Tuning a nanobody against a sigma factor domain

An arginine in a loop, with a long greasy stem and a charged tip, offers a binder both a surface to lean on and a hydrogen-bond partner. This one belongs to our target, an RNA polymerase sigma factor 70 region 4 type 2 domain-containing protein from Spirochaetota. Nothing here is measured: all structures and effects on binding are model predictions.

The target sequence: MDRYSIKEIAEILKIHPKAAKSRLHRAGILPVSYVGQAALYSPDAIEAIRVVRGRGRPKQNKKQSQGC

The starting nanobody: EVQLVESGGGVVQPGGSLRLSCAASGSVSNILLMAWYRQAPGKQRELVALILASGRTSSADSVKGRFTISRVNAKDTVYLQMNSLRPEDTALYYCYMIQLVGGENPSYWGQGTLVTVSS

Co-folded model of the target and the binder:
Amino acid sequence: MDRYSIKEIAEILKIHPKAAKSRLHRAGILPVSYVGQAALYSPDAIEAIRVVRGRGRPKQNKKQSQGC
Amino acid sequence: EVQLVESGGGVVQPGGSLRLSCAASGSVSNILLMAWYRQAPGKQRELVALILASGRTSSADSVKGRFTISRVNAKDTVYLQMNSLRPEDTALYYCYMIQLVGGENPSYWGQGTLVTVSS
């Protein structure tokens, strides 16, 4: 399977390279290989970062308990 | 809103061929990527092949030379031609798409079509 740099992922998703880098970092997604010092990512990273990390963690005024 | 509908799955003997189809309908515009994923029982879902808006394709090493992804732009349809099928190709195959809408990247999944390769 082809591997993609941060720049290539950004081009695929039509987002800024800095945004792609930030999303990869926040999602904890690591490179699967390197060419020289260029980090390359699995294509599965594209689905993983097309949304902002932290989705589905509600931060409401509600308590974190289950019984109150 | 986009709906993806897969077809073409079935039972086939080892060495056989199948062609999967995925038709996109609804508000289909600005497709960034279409792909096929598969999931076998007890395994993680894995990317099989993708096609970018540019027409550039890529496929998993396990299927290279046997599977070909293609797209018919006029019909918003993507195909997966599967040749030289092996028992390890048995899986539920999902169509996938990423769209660009208002600066966002919504994605869509089909419900899947079952491919069984057995003698």

Numbering is sequential along each chain, without an antibody scheme. The arginine is the target's Arg50, which the binder's CDR3 meets along with Glu47, Leu13 and Lys14. CDR1 touches Leu13, Lys14 and Ile46, while CDR2 and the framework cover Ile12, Pro43, Met1 and Asp2. Every change is made in the binder, on the best design so far.

Introduce L32R/R56I and what you get is a predicted decline in binding. In CDR1, Leu32 rests on the target's Leu13 and Lys14, and in CDR2, Arg56 forms a salt bridge with its Asp2. The variant has no reliable pose. Placing a positive charge near a lysine and removing one from an aspartate could each be costly.

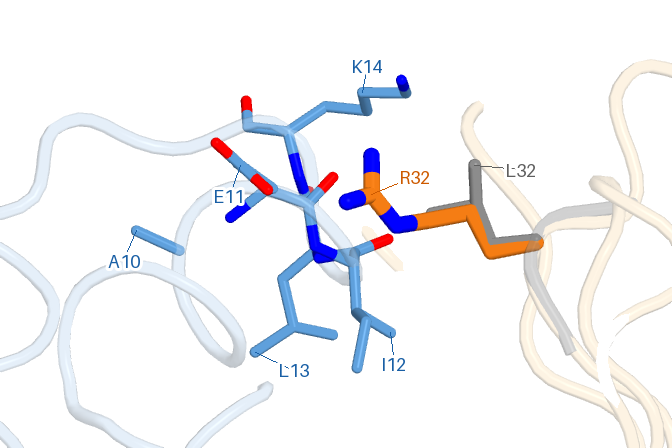
L32R overlaid on the earlier pose near Ile12, Leu13 and Lys14, with the old side chain gray, the new one orange and target residues blue. In every panel, a dashed line is a polar contact in that particular model; the text follows the consensus of the predictions, so the two can differ.

For P106Y, the computed call is weaker binding. Pro106 in CDR3 only grazes the target's Arg50, and the tyrosine version cannot be placed with confidence. Contacts explain little here, though proline's rigid ring may help shape the loop.

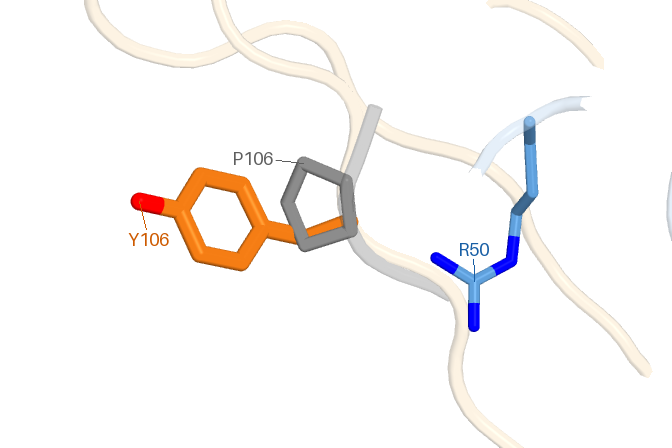
P106Y overlaid on the earlier pose beside the target's Arg50.

The S107Q variant probably binds worse, according to the model. Ser107 in CDR3 hydrogen-bonds to the target's Glu47 and Arg50 and lies against the arginine. Glutamine can also hydrogen-bond, but no dependable pose emerges, suggesting it is too long for this spot.

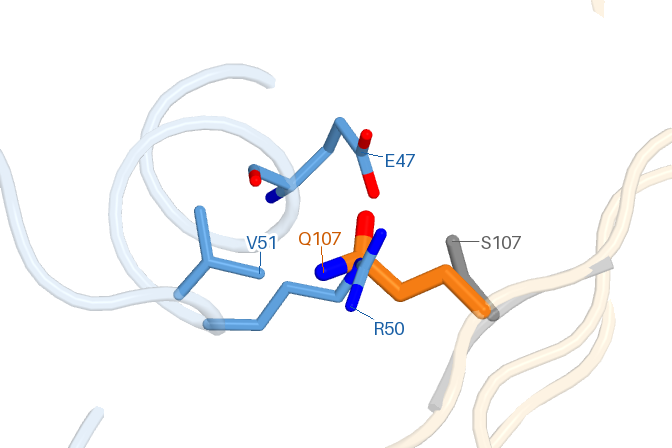
S107Q overlaid on the earlier pose near the target's Glu47, Arg50 and Val51.

Predicted affinity after L32F/L100R is reduced. Leu32 and CDR3's Leu100 both lean on the target's Lys14, presumably along its hydrocarbon stem. The variant's placement is uncertain, and either the bulky ring or the added positive charge might be responsible.

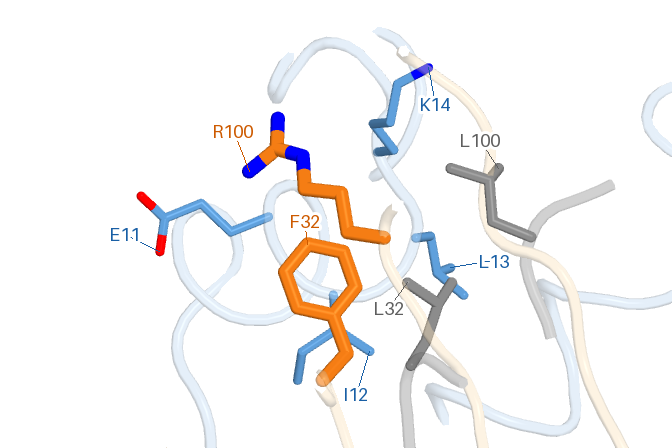
L32F/L100R with the target's Glu11, Ile12, Leu13 and Lys14.

Against the best design so far, L100G is computed to bind less well. Glycine has no side chain to replace the leucine's contact with the target's Lys14, and it makes the loop more flexible. Either could explain why no clear pose is found.

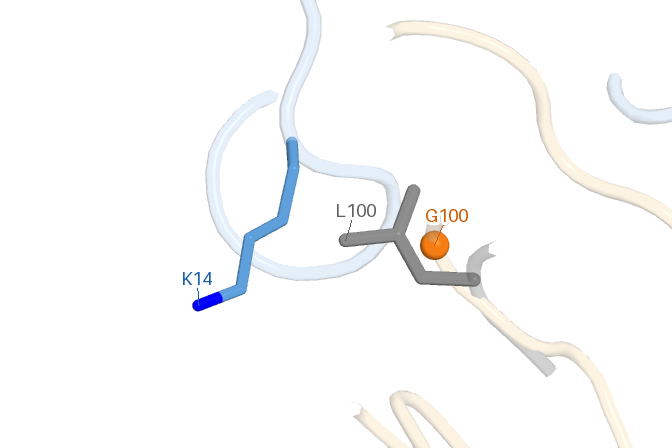
L100G beside the target's Lys14.

Introduce T57S and the prediction is improved binding. This CDR2 position hardly reaches the target's Asp2 as either threonine or serine, but nearby Ser59 gains a backbone-to-backbone hydrogen bond with the target's Met1. Shedding a methyl group may let this stretch settle differently. T57S is carried forward.

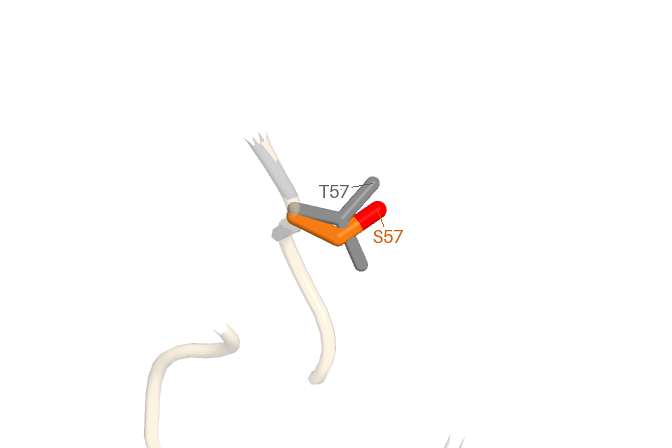
T57S with the old binder overlaid on the new pose, where no target residue is near enough to be drawn.

For I98A, the computed call is much weaker binding. Ile98 in CDR3 lies against both Leu13 and Arg50 of the target. Alanine is probably too short to span them, and the model finds no convincing complex.

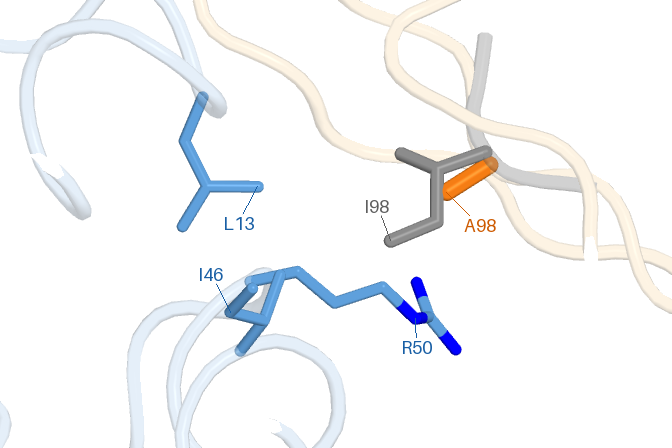
I98A overlaid on the earlier pose among the target's Leu13, Ile46 and Arg50.

The L52M variant is expected to bind far worse. Leu52 in CDR2 nestles against the target's Ile12. Methionine is also hydrophobic, yet gives no reliable pose, which suggests that leucine's compact, branched shape matters too.

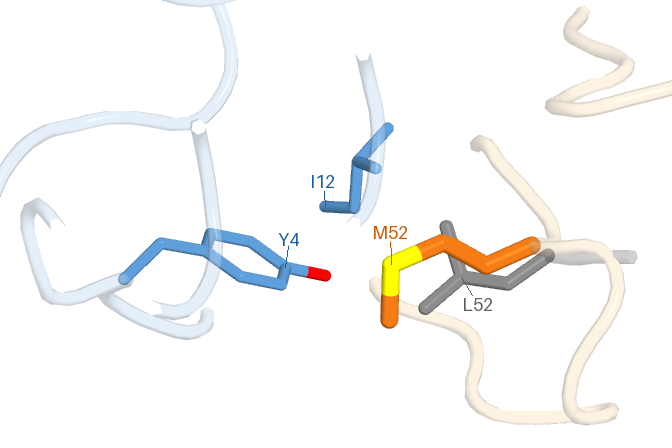
L52M near the target's Tyr4 and Ile12.

Predicted affinity after L32R, now on its own, is sharply reduced. The leucine that covers the target's Leu13 and Lys14 is gone, and the pose becomes uncertain. Arginine likely suits neither the greasy contact nor the neighboring positive charge.

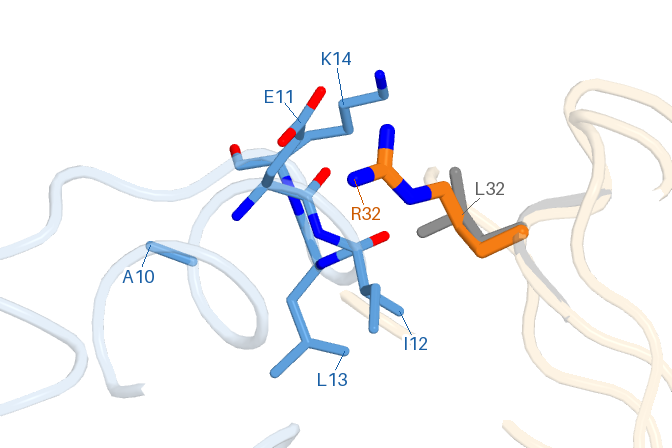
L32R overlaid on the earlier pose along the target's Ala10 to Lys14.

Against the best design so far, L50M/L52Q is computed to bind far less well. These CDR2 leucines touch the target's Pro43 and Ile12, respectively, and their replacements yield no trustworthy pose. A polar amide is a plausible misfit against Ile12, but the two effects cannot be separated.

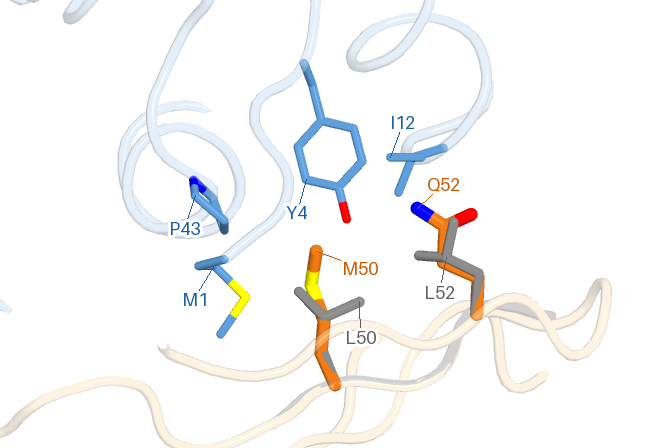
L50M/L52Q overlaid on the earlier pose near the target's Met1, Tyr4, Ile12 and Pro43.

Introduce L52G/S59A and you get a steep predicted decline. Glycine removes the side chain covering the target's Ile12, whereas Ser59 bonds to its Met1 through backbone, which alanine retains. That makes position 52 the likelier cause, though neither change is isolated and the variant has no clear pose.

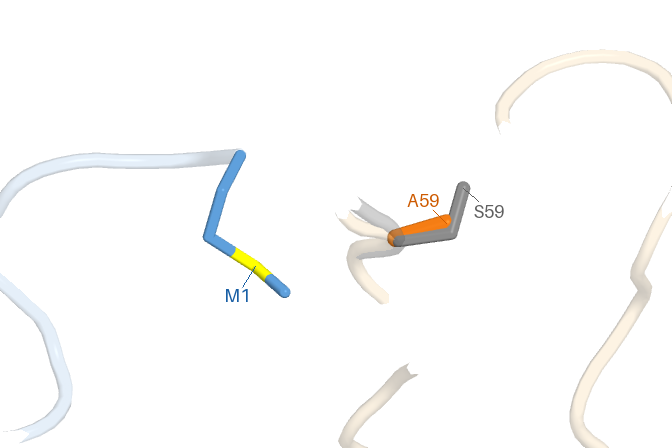
S59A overlaid on the earlier pose beside the target's Met1.

For S107G, the computed call is stronger binding. Ser107 by now touches only the target's Arg50, hydrogen-bonding and resting against it, and glycine gives up nearly all of that. However, the binder's Tyr96 gains a hydrogen bond to Arg50, and its Arg56 settles against the target's Tyr4. Together with the glutamine result, this suggests that leaving room here is worth more than a direct bond. S107G is kept.

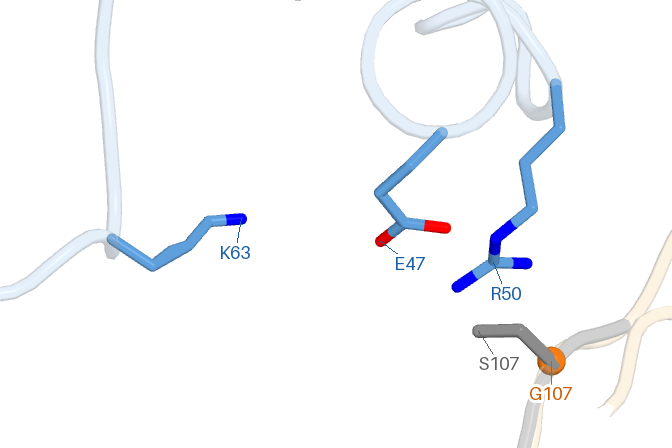
S107G with the target's Glu47, Arg50 and Lys63.

The Y96N variant binds far worse, in the model's estimate. Tyr96 in CDR3 lies against the target's Glu47 and hydrogen-bonds to both Glu47 and Arg50. Asparagine is polar but lacks the ring and probably the reach, and no dependable pose remains.

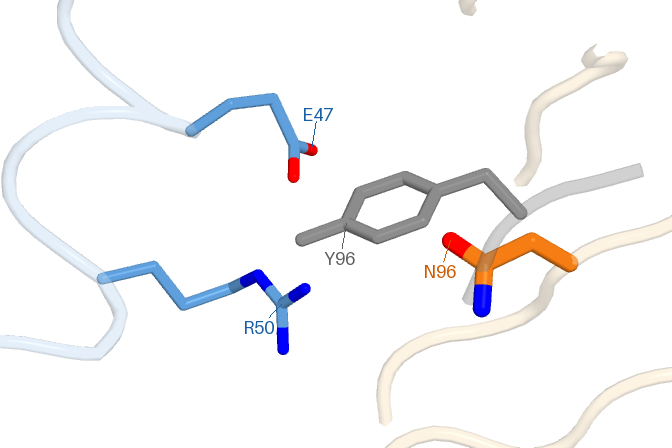
Y96N near the target's Glu47 and Arg50.

Predicted affinity after S58N/N105Q is improved. In CDR2, Asn58 keeps serine's contact with the target's Asp2 and the bond to its backbone, gives up the bond to its side chain, and adds contact with Met1 and a hydrogen bond to Tyr4. In CDR3, Gln105 keeps asparagine's contact with Leu13, the bond to that residue's backbone and its own backbone bond to Arg50, but stops leaning on the arginine.

Elsewhere, the binder's framework Lys64 takes over the Asp2 salt bridge from Arg56, which also leaves Tyr4, and its Leu50 leaves the target's Pro43. The longer side chains may allow a better seating, but neither can be credited alone. Both are carried forward.

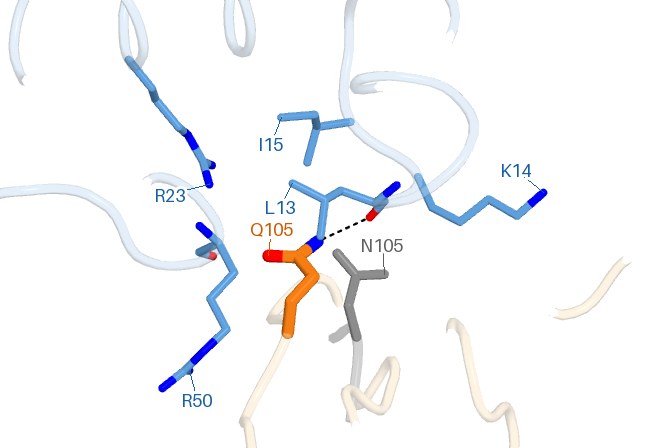
N105Q with the target's Leu13, Lys14, Ile15, Arg23 and Arg50.

Against the best design so far, L32A is computed to bind much more weakly. Alanine loses leucine's hold on the target's Leu13 and Lys14 and merely brushes Ile12. The binder's Leu100 picks up contact with Leu13, apparently too little to compensate.

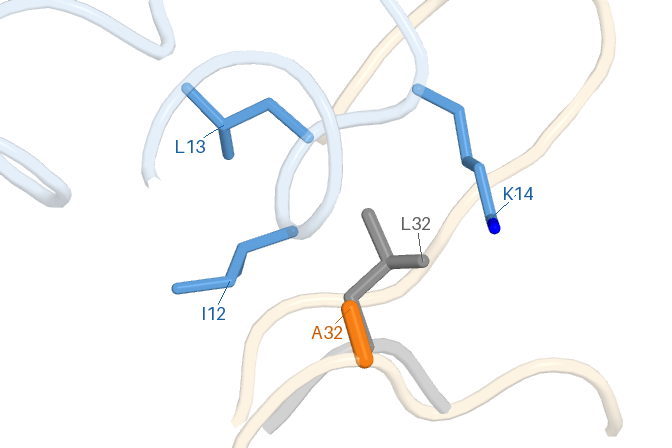
L32A near the target's Ile12, Leu13 and Lys14.

Introduce L100I and predicted binding declines. Isoleucine still rests on the target's Lys14, and the binder's Gln105 even gains contact with Arg50, so the contacts do not explain the result. Branching closer to the backbone may suit the loop less well.

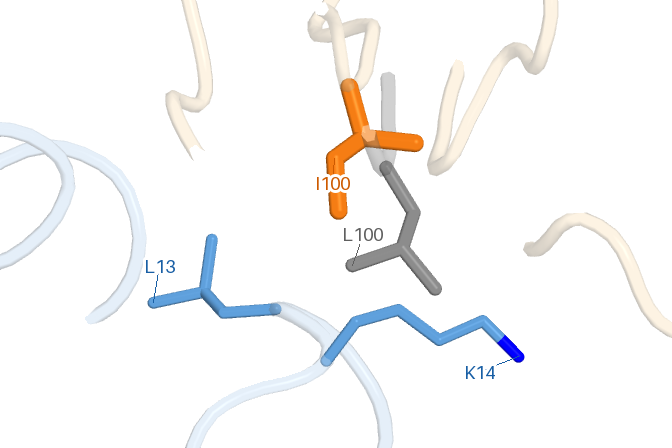
L100I beside the target's Leu13 and Lys14.

For L32F alone, the computed call is far weaker binding. A ring replaces the leucine lying on the target's Leu13 and Lys14, and the variant cannot be confidently placed. With alanine and arginine also faring poorly, this spot seems to need a hydrophobic side chain of about leucine's size and shape.

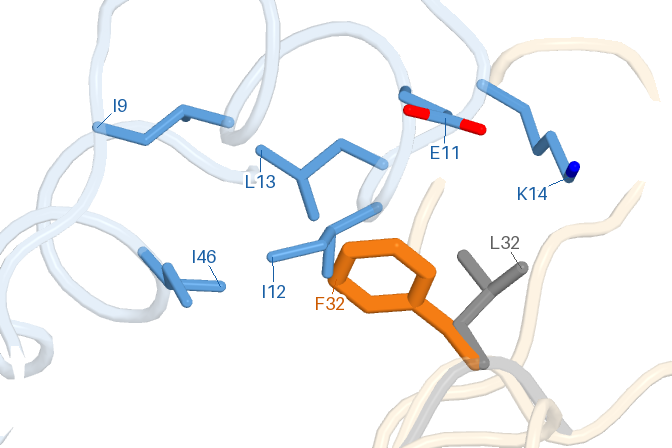
L32F overlaid on the earlier pose near the target's Ile9, Ile12, Leu13, Lys14 and Ile46.

The best design overall carries T57S/S58N/N105Q/S107G. It is predicted to bind far better than the start, with moderate confidence in its interface.

The final sequence: EVQLVESGGGVVQPGGSLRLSCAASGSVSNILLMAWYRQAPGKQRELVALILASGRSNSADSVKGRFTISRVNAKDTVYLQMNSLRPEDTALYYCYMIQLVGGEQPGYWGQGTLVTVSS

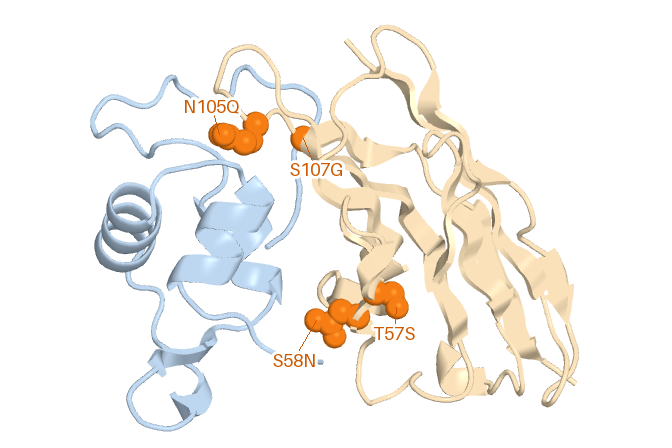
The final complex, with the target pale blue, the binder pale orange and the side chains that differ from the start as orange spheres.

For this target, the predictions favor branched hydrophobic side chains over its Ile12, Leu13 and Lys14: leucine at binder positions 32, 52 and 100, and isoleucine at 98, which also reaches Arg50. At the target's Glu47 and Arg50, they favor a tyrosine at binder position 96, with proline kept at 106 and glycine leaving room at 107.

The gains come from modest changes around these anchors: serine at 57, and the pairing of Asn58, by the target's N-terminus, with Gln105, by its Leu13. In that arrangement the binder's Lys64 supplies the positive partner for the target's Asp2. The predictions argue against arginine or an aromatic ring at 32, a longer side chain at 107, and shrinking or reshaping the anchors, even by swaps as mild as leucine to methionine or isoleucine.